# A nanobody against the FAD assembly factor SdhE

Target, SdhE from unclassified Nitrosomonadales (possibly one domain): MTNIDKEIKHRSRRGLLELDLFLSGFINKGSSMMGVDDKKRLLEFLMIDDMTMLDILQKKTNPLAAHKKIVLKIESFNANALQQSRKR

Starting nanobody: QVKLEESGGGSVQTGGSLRLTCAASGRTISIGNMGWFRQAPGKEREFVSGIILIFGITGYADSVKGRFTISRDNAKNTVDLQMNSLKPEDTAIYYCAADETYRGSLSLADADYWGQGTQVTVSS

The two are predicted to dock like this:
Amino acid sequence: MTNIDKEIKHRSRRGLLELDLFLSGFINKGSSMMGVDDKKRLLEFLMIDDMTMLDILQKKTNPLAAHKKIVLKIESFNANALQQSRKR
Amino acid sequence: QVKLEESGGGSVQTGGSLRLTCAASGRTISIGNMGWFRQAPGKEREFVSGIILIFGITGYADSVKGRFTISRDNAKNTVDLQMNSLKPEDTAIYYCAADETYRGSLSLADADYWGQGTQVTVSS
Repeated sequence: MTNIDKEIKHRSRRGLLELDLFLSGFINKGSSMMGVDDKKRLLEFLMIDDMTMLDILQKKTNPLAAHKKIVLKIESFNANALQQSRKR
Repeated sequence: QVKLEESGGGSVQTGGSLRLTCAASGRTISIGNMGWFRQAPGKEREFVSGIILIFGITGYADSVKGRFTISRDNAKNTVDLQMNSLKPEDTAIYYCAADETYRGSLSLADADYWGQGTQVTVSS
């Protein structure tokens, strides 16, 4: 496991339920297969403070240009999760 | 604690449009996700569309992408499904679903609350 993967896991743990819900599926199931450039974009996004991140996810403010791609990837992952079963 | 009521179903010809509304009542402040499933005779209930309310993230089954649009009205605690370019295979009972928890899953497939359904019939 690379240093970037370790830092992604470390920074993905937030203190707000809404942020943990938004991030956890993508971090646990989607991020490990990403290329290095996308992992760097994810890490940069995870450096944002909790309140700013929540405002971006709730569409109260626009993400920075550098974060738009990764925000869209997380949103697409979560959109697909709506139809997934909560099976064991 | 949460009650869901569907409206707006009916009969239309191929190519027509319908708008379904799901009204939530009761303890709606805790609803995290809402959406629509449908069930045709002899088939399993299938996902149509959903919305993660806090984020405004929408999802669609492949069979309805580009034809159906889900939207919400926070003031009315309603979620609407605009169905355009309807086809005979869209014929089904449409059920509203809602889940009042974010924890562990964003899924609507095993949602806590379901409406009684509204019939949509698309004739050729």

The site was mostly helical, spanning target residues L17 to S24, L54 to Q58 and E75 to Q83, with a loop at Q84 and S85. The nanobody initially engaged it through CDR2 (I52, I54, F55, I57), CDR3 (L106, S107, L108) and framework F47. Both chains are numbered sequentially, without an antibody scheme.

All structures and outcomes here were predicted by computer, not measured in a laboratory. Each variant was made from, and compared with, the best design so far, called the reference. All mutations were in the binder.

## 1. D110->Y

In CDR3, D110->Y scored far below the reference. The aspartate had only grazed target R86, and the variant gave no reliable pose. So marginal a contact did not explain the loss.

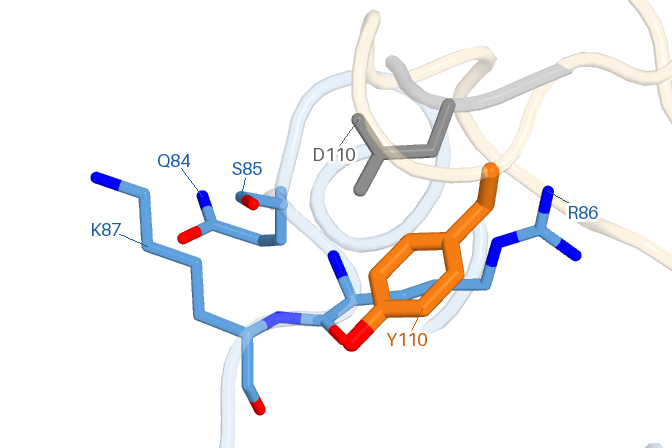
D110->Y overlaid on the earlier pose near target Q84 to K87, with the old side chain gray, the new one orange and target residues blue. Here and below, any dashes link polar atoms that lie close in one sampled model; the text follows the consensus of the predictions, so the two can differ.

## 2. F55->I

F55->I, in CDR2, was predicted to diminish binding sharply. The phenyl ring had rested against target E18, F22 and L57; with isoleucine, no dependable complex emerged. A shorter, branched side chain probably could not replace the ring's broad face.

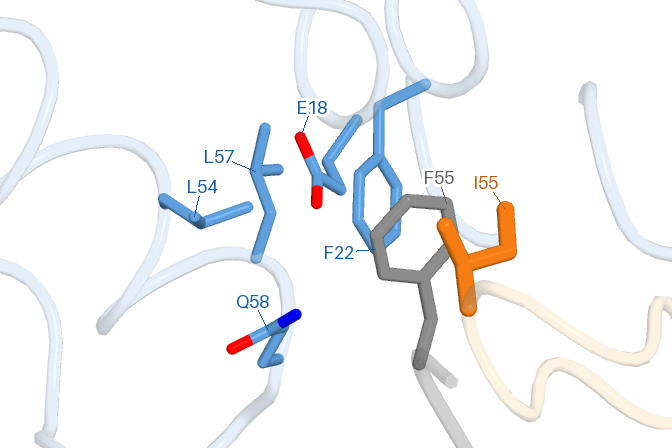
F55->I beside target E18, F22, L54, L57 and Q58.

## 3. Y102->L

The CDR3 mutation Y102->L scored about level with the reference and was not kept. Leucine packed against target L17 and L21, where tyrosine had made no lasting contact, but the added hydrophobic contact brought no evident benefit.

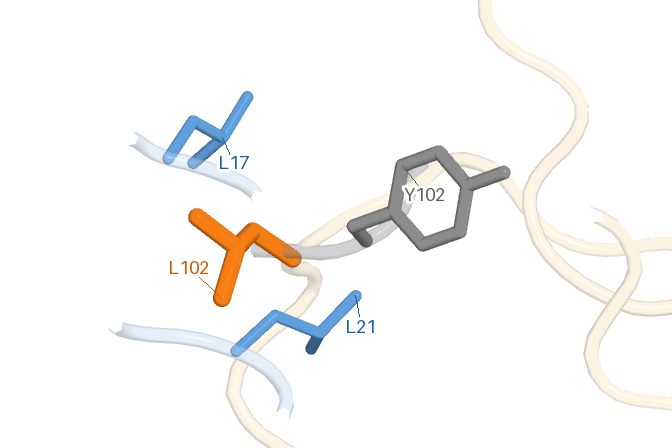
Y102->L beside target L17 and L21.

## 4. L108->I and D110->Y

Together, L108->I and D110->Y in CDR3 scored below the reference. L108 had packed on target L82 and shared a backbone hydrogen bond with it; isoleucine barely reached it. Y110 packed along target R86 to R88 and hydrogen-bonded to their backbone. The pair fared less badly than D110->Y alone, for unclear reasons.

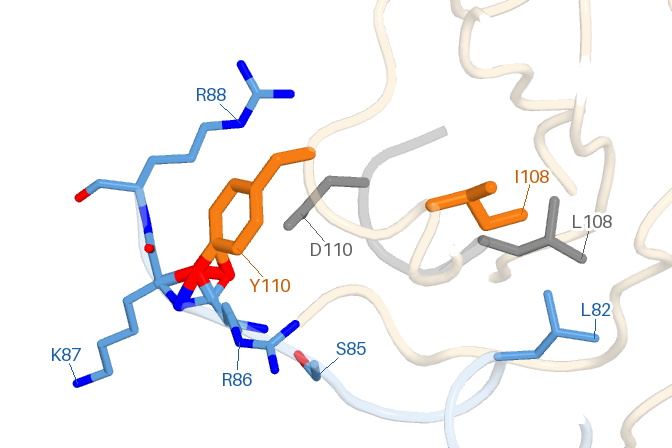
L108->I and D110->Y near target L82 and S85 to R88.

## 5. I57->F

Enlarging a CDR2 side chain with I57->F was predicted to diminish binding. The ring kept contact with target E75, N78 and A79 but exchanged F22 for L82. Binder I54 and F55 gained contacts, while I52 lost its packing on target N78 and L108 on target L82, suggesting that the bulk disturbed neighboring residues.

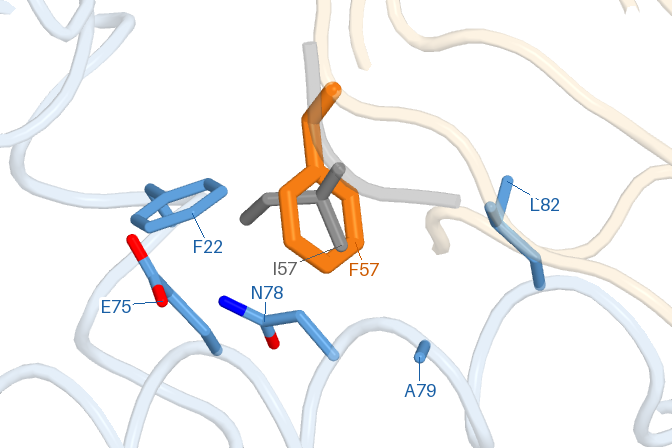
I57->F among target F22, E75, N78, A79 and L82.

## 6. L106->W and A111->K

The CDR3 pair L106->W and A111->K scored far below the reference, with no credible pose. L106 had lain against target N78 and A81, while A111 had no persistent contact. Tryptophan may have been too large, but the lysine's effect could not be separated.

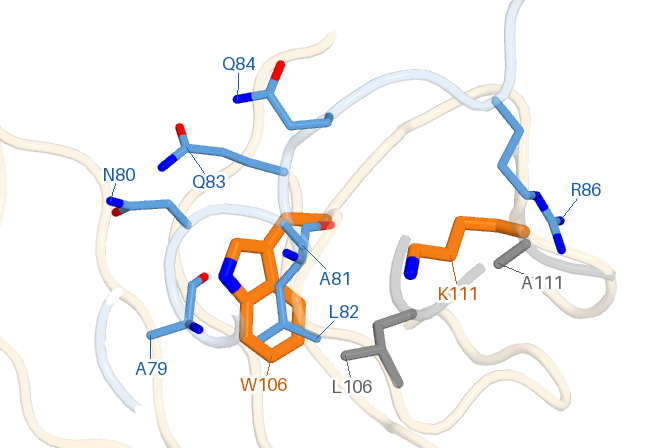
L106->W and A111->K overlaid on the earlier pose near target A79 to Q84 and R86.

## 7. F55->Y and D110->S

Combining F55->Y in CDR2 with D110->S in CDR3 was predicted to diminish binding greatly, and the complex became uncertain. A hydroxyl may have been costly to bury near target F22 and L57, though losing the aspartate beside target R86 could also have mattered.

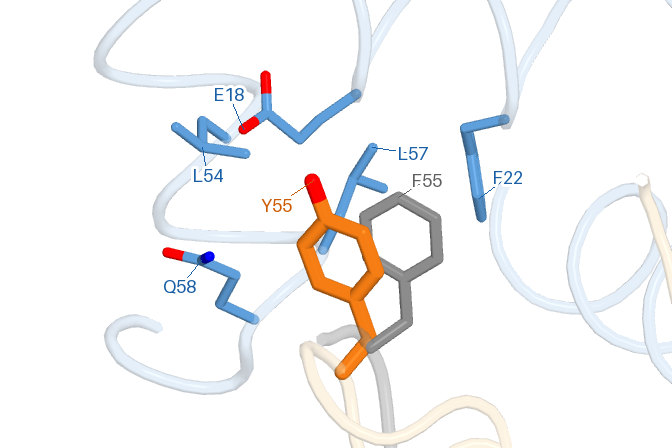
F55->Y overlaid on the earlier pose beside target E18, F22, L54, L57 and Q58.

## 8. G59->M

G59->M, in CDR2, scored far below the reference and left the pose unresolved. Glycine had lightly touched target A79 and L82. Its lack of a side chain may have allowed a close approach, or a backbone shape, that methionine hindered.

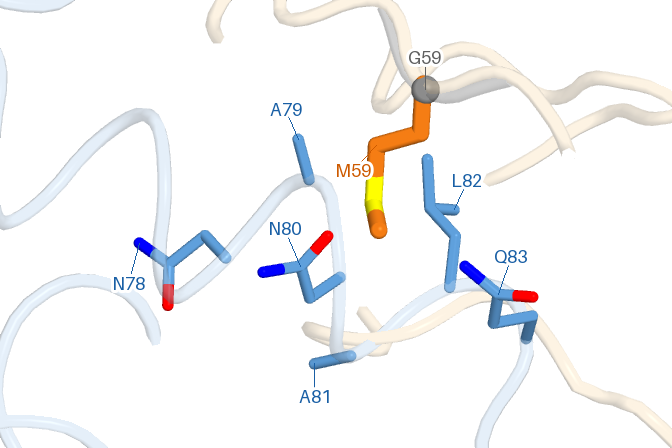
G59->M overlaid on the earlier pose near target N78 to Q83.

## 9. A109->Y

A109->Y, in CDR3, was predicted to boost binding and became the reference. Alanine had only brushed target L82, Q84 and S85. Tyrosine packed on target Q83 and S85, and binder Y60 gained a backbone hydrogen bond to target Q83. A ring with a polar tip plausibly suited this polar helix end.

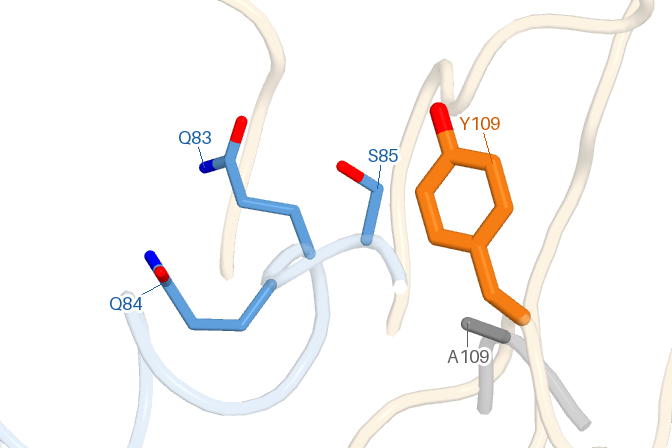
A109->Y beside target Q83, Q84 and S85.

## 10. L108->D and D110->Y

With L108->D and D110->Y in CDR3, the variant scored far below the new reference. Position 108 lost its hold on target L82, and position 110 traded the reference's salt bridge with target R86 for packing on R88. The pose shifted, and binder L106, S107 and Y109 lost contacts. Aspartate was a poor chemical match for target L82, but D110->Y had also been damaging alone.

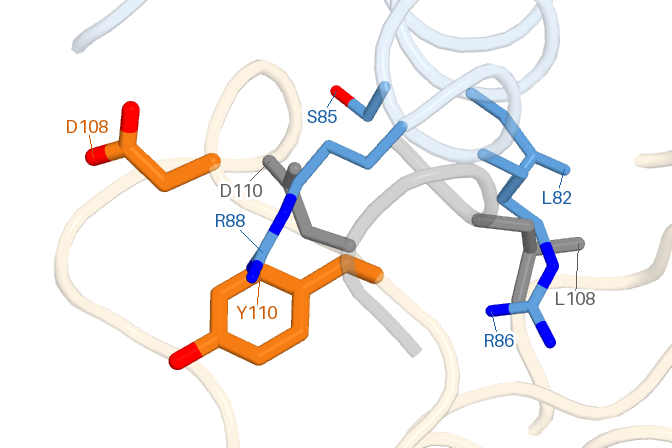
L108->D and D110->Y near target L82, S85, R86 and R88.

## 11. D99->R and Y102->R

Two CDR3 arginines, D99->R and Y102->R, scored above the reference and were carried forward. Position 99 had no stable target contact before or after; R102 skimmed target L17 and L21, where tyrosine had skimmed L21. Binder T101 gained packing on target L17, and binder I54 on target Q58. The benefit may have been indirect, and neither mutation could be credited alone.

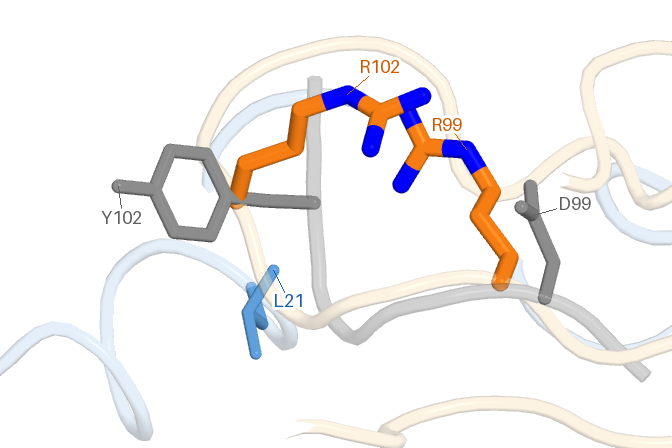
D99->R and Y102->R with target L21.

## 12. Y109->D

Y109->D, in CDR3, was predicted to diminish binding. Aspartate hydrogen-bonded to the backbone of target R86 but gave up the packing on Q83 and S85. Binder L108 also lost its grip on target L82, and binder I52 on target N78. The ring had apparently helped seat the loop.

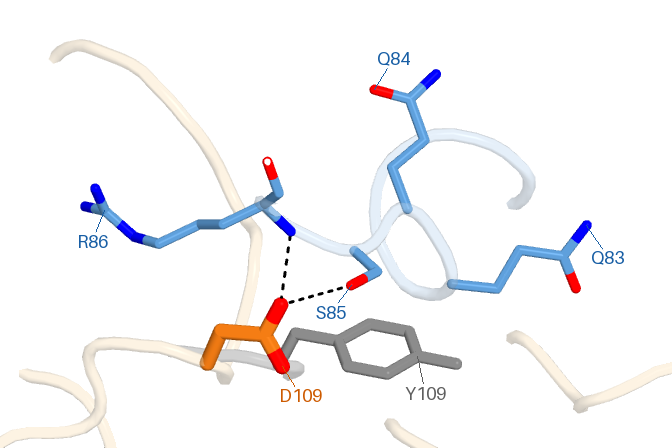
Y109->D beside target Q83 to R86.

## 13. I52->P

The CDR2 mutation I52->P scored far below the reference and yielded no trustworthy pose. Isoleucine had packed on target N78 and L82. Proline, which restricts the backbone and lacks an amide hydrogen, may have distorted the loop.

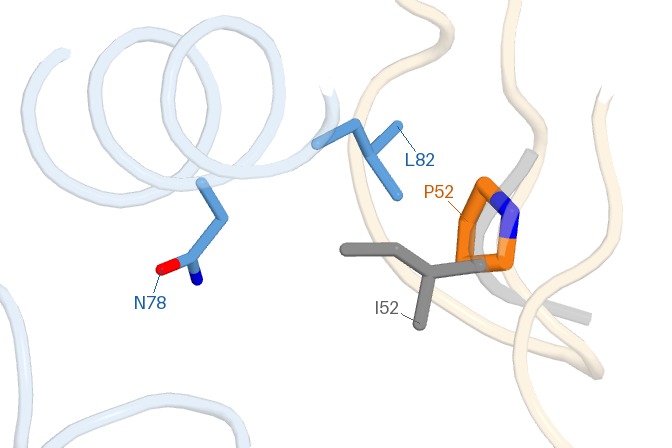
I52->P overlaid on the earlier pose beside target N78 and L82.

## 14. F55->W and L106->F

Pairing F55->W in CDR2 with L106->F in CDR3 was predicted to diminish binding severely. The pose moved and both positions lost their former partners: W55 grazed target L43, and F106 packed on target M47. The indole may have overfilled the space by target F22, though neither change was isolated.

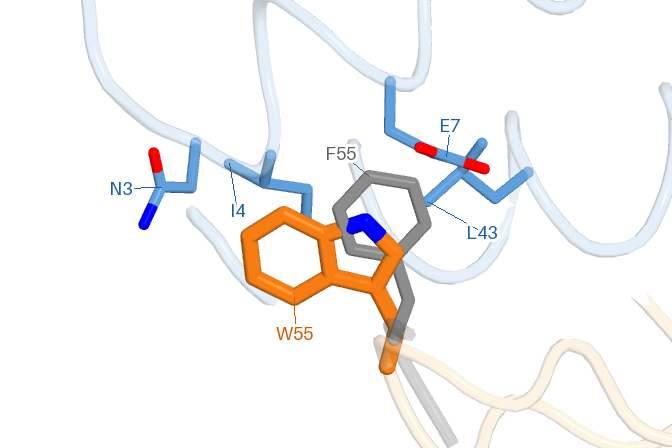
F55->W, with the old binder overlaid on the new pose, near target N3, I4, E7 and L43.

## 15. I57->A

Trimming CDR2 with I57->A gave a variant that scored far below the reference. Packing on target F22, E75, N78 and A79 vanished, leaving a faint touch on L82. New backbone hydrogen bonds elsewhere apparently could not offset the missing nonpolar bulk.

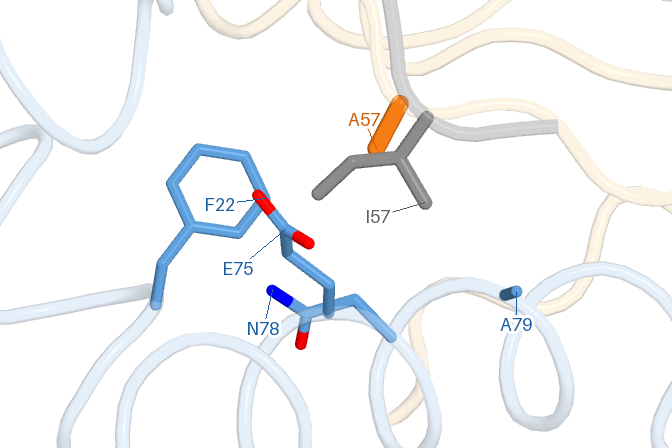
I57->A beside target F22, E75, N78 and A79.

## 16. I57->E

At the same position, I57->E was predicted to diminish binding strongly. Glutamate formed a salt bridge with target K59 but lost F22 and N78 and sat near the like-charged E75. Binder R103 also approached target R13. Repulsion and lost packing probably outweighed the new ion pair.

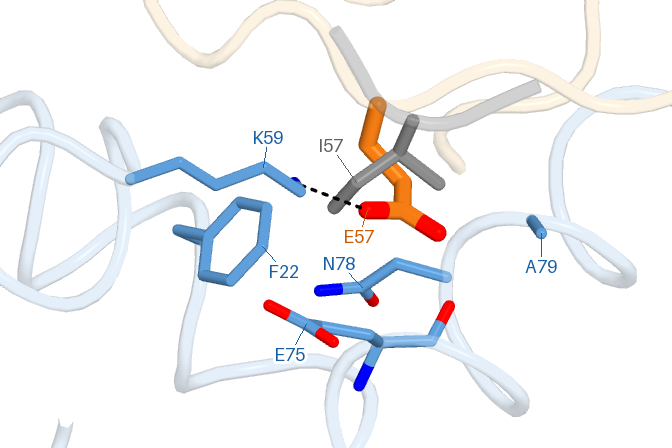
I57->E among target F22, K59, E75, N78 and A79.

## 17. N33->S and G59->L

N33->S in CDR1 with G59->L in CDR2 scored far below the reference. Serine loosened the asparagine's packing on target L82. Leucine packed on target A79, N80, L82 and Q83, but binder Y60 lost its hydrogen bond to Q83. The result echoed G59->M, although the serine may have contributed.

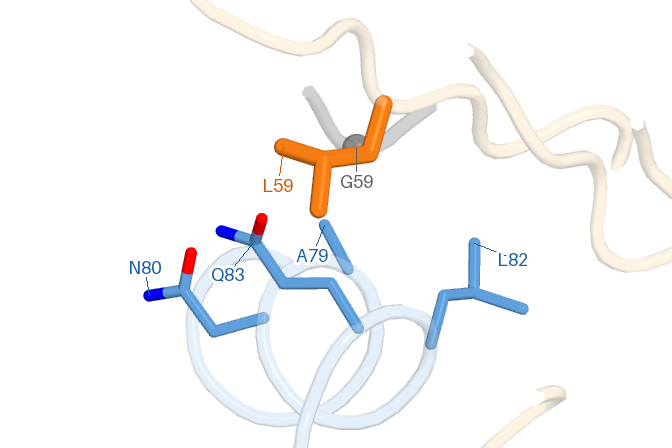
G59->L beside target A79, N80, L82 and Q83.

## 18. L106->Y

L106->Y, in CDR3, was predicted to boost binding and was kept. Leucine had contacted target N78 and A81; tyrosine packed on L21, F22, N78 and L82 and hydrogen-bonded to the backbone of F22. Binder I54 gained a backbone hydrogen bond to target Q58. The ring seemed to bridge two helices, anchored by a hydroxyl that the earlier tryptophan and phenylalanine lacked, though both had come with second mutations.

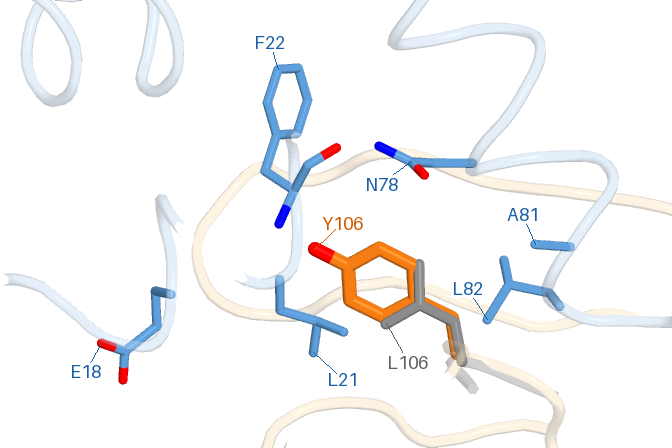
L106->Y among target E18, L21, F22, N78, A81 and L82.

## What the predictions favored

The best design combined D99->R, Y102->R, L106->Y and A109->Y. It scored far above the start, with a confidently modelled interface.

Final nanobody: QVKLEESGGGSVQTGGSLRLTCAASGRTISIGNMGWFRQAPGKEREFVSGIILIFGITGYADSVKGRFTISRDNAKNTVDLQMNSLKPEDTAIYYCAARETRRGSYSLYDADYWGQGTQVTVSS

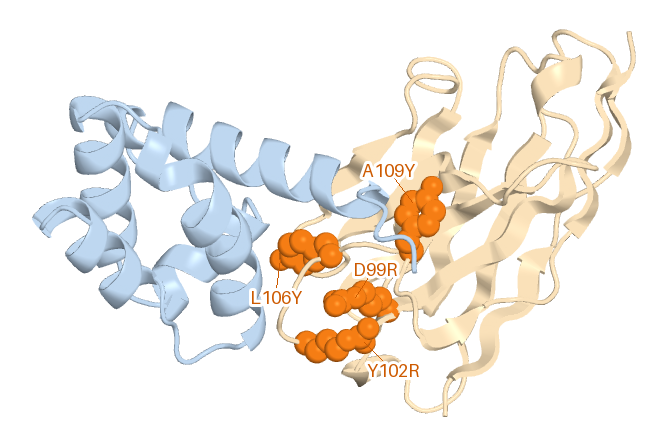
The final complex, with the target pale blue, the binder pale orange and the mutated side chains as orange spheres.

The predictions favored nonpolar packing around target F22 and L82. In CDR2, this meant phenylalanine at 55, isoleucine at 52 and 57, and probably glycine at 59. Position 57 was especially selective, faring worse with a smaller, larger or acidic side chain.

In CDR3, they favored tyrosine at 106 to span the helices and at 109 to cover target Q83 and S85. Between these, binder S107 and L108 hydrogen-bonded to the target backbone. The arginines at 99 and 102 were supported only as a pair.

They disfavored proline at 52, bulk at 59, negative charge near target E75, and every variant that replaced F55, L108 or D110, although L108 was never changed alone. New contacts generally did not pay when they came at the expense of packing on target F22 or L82.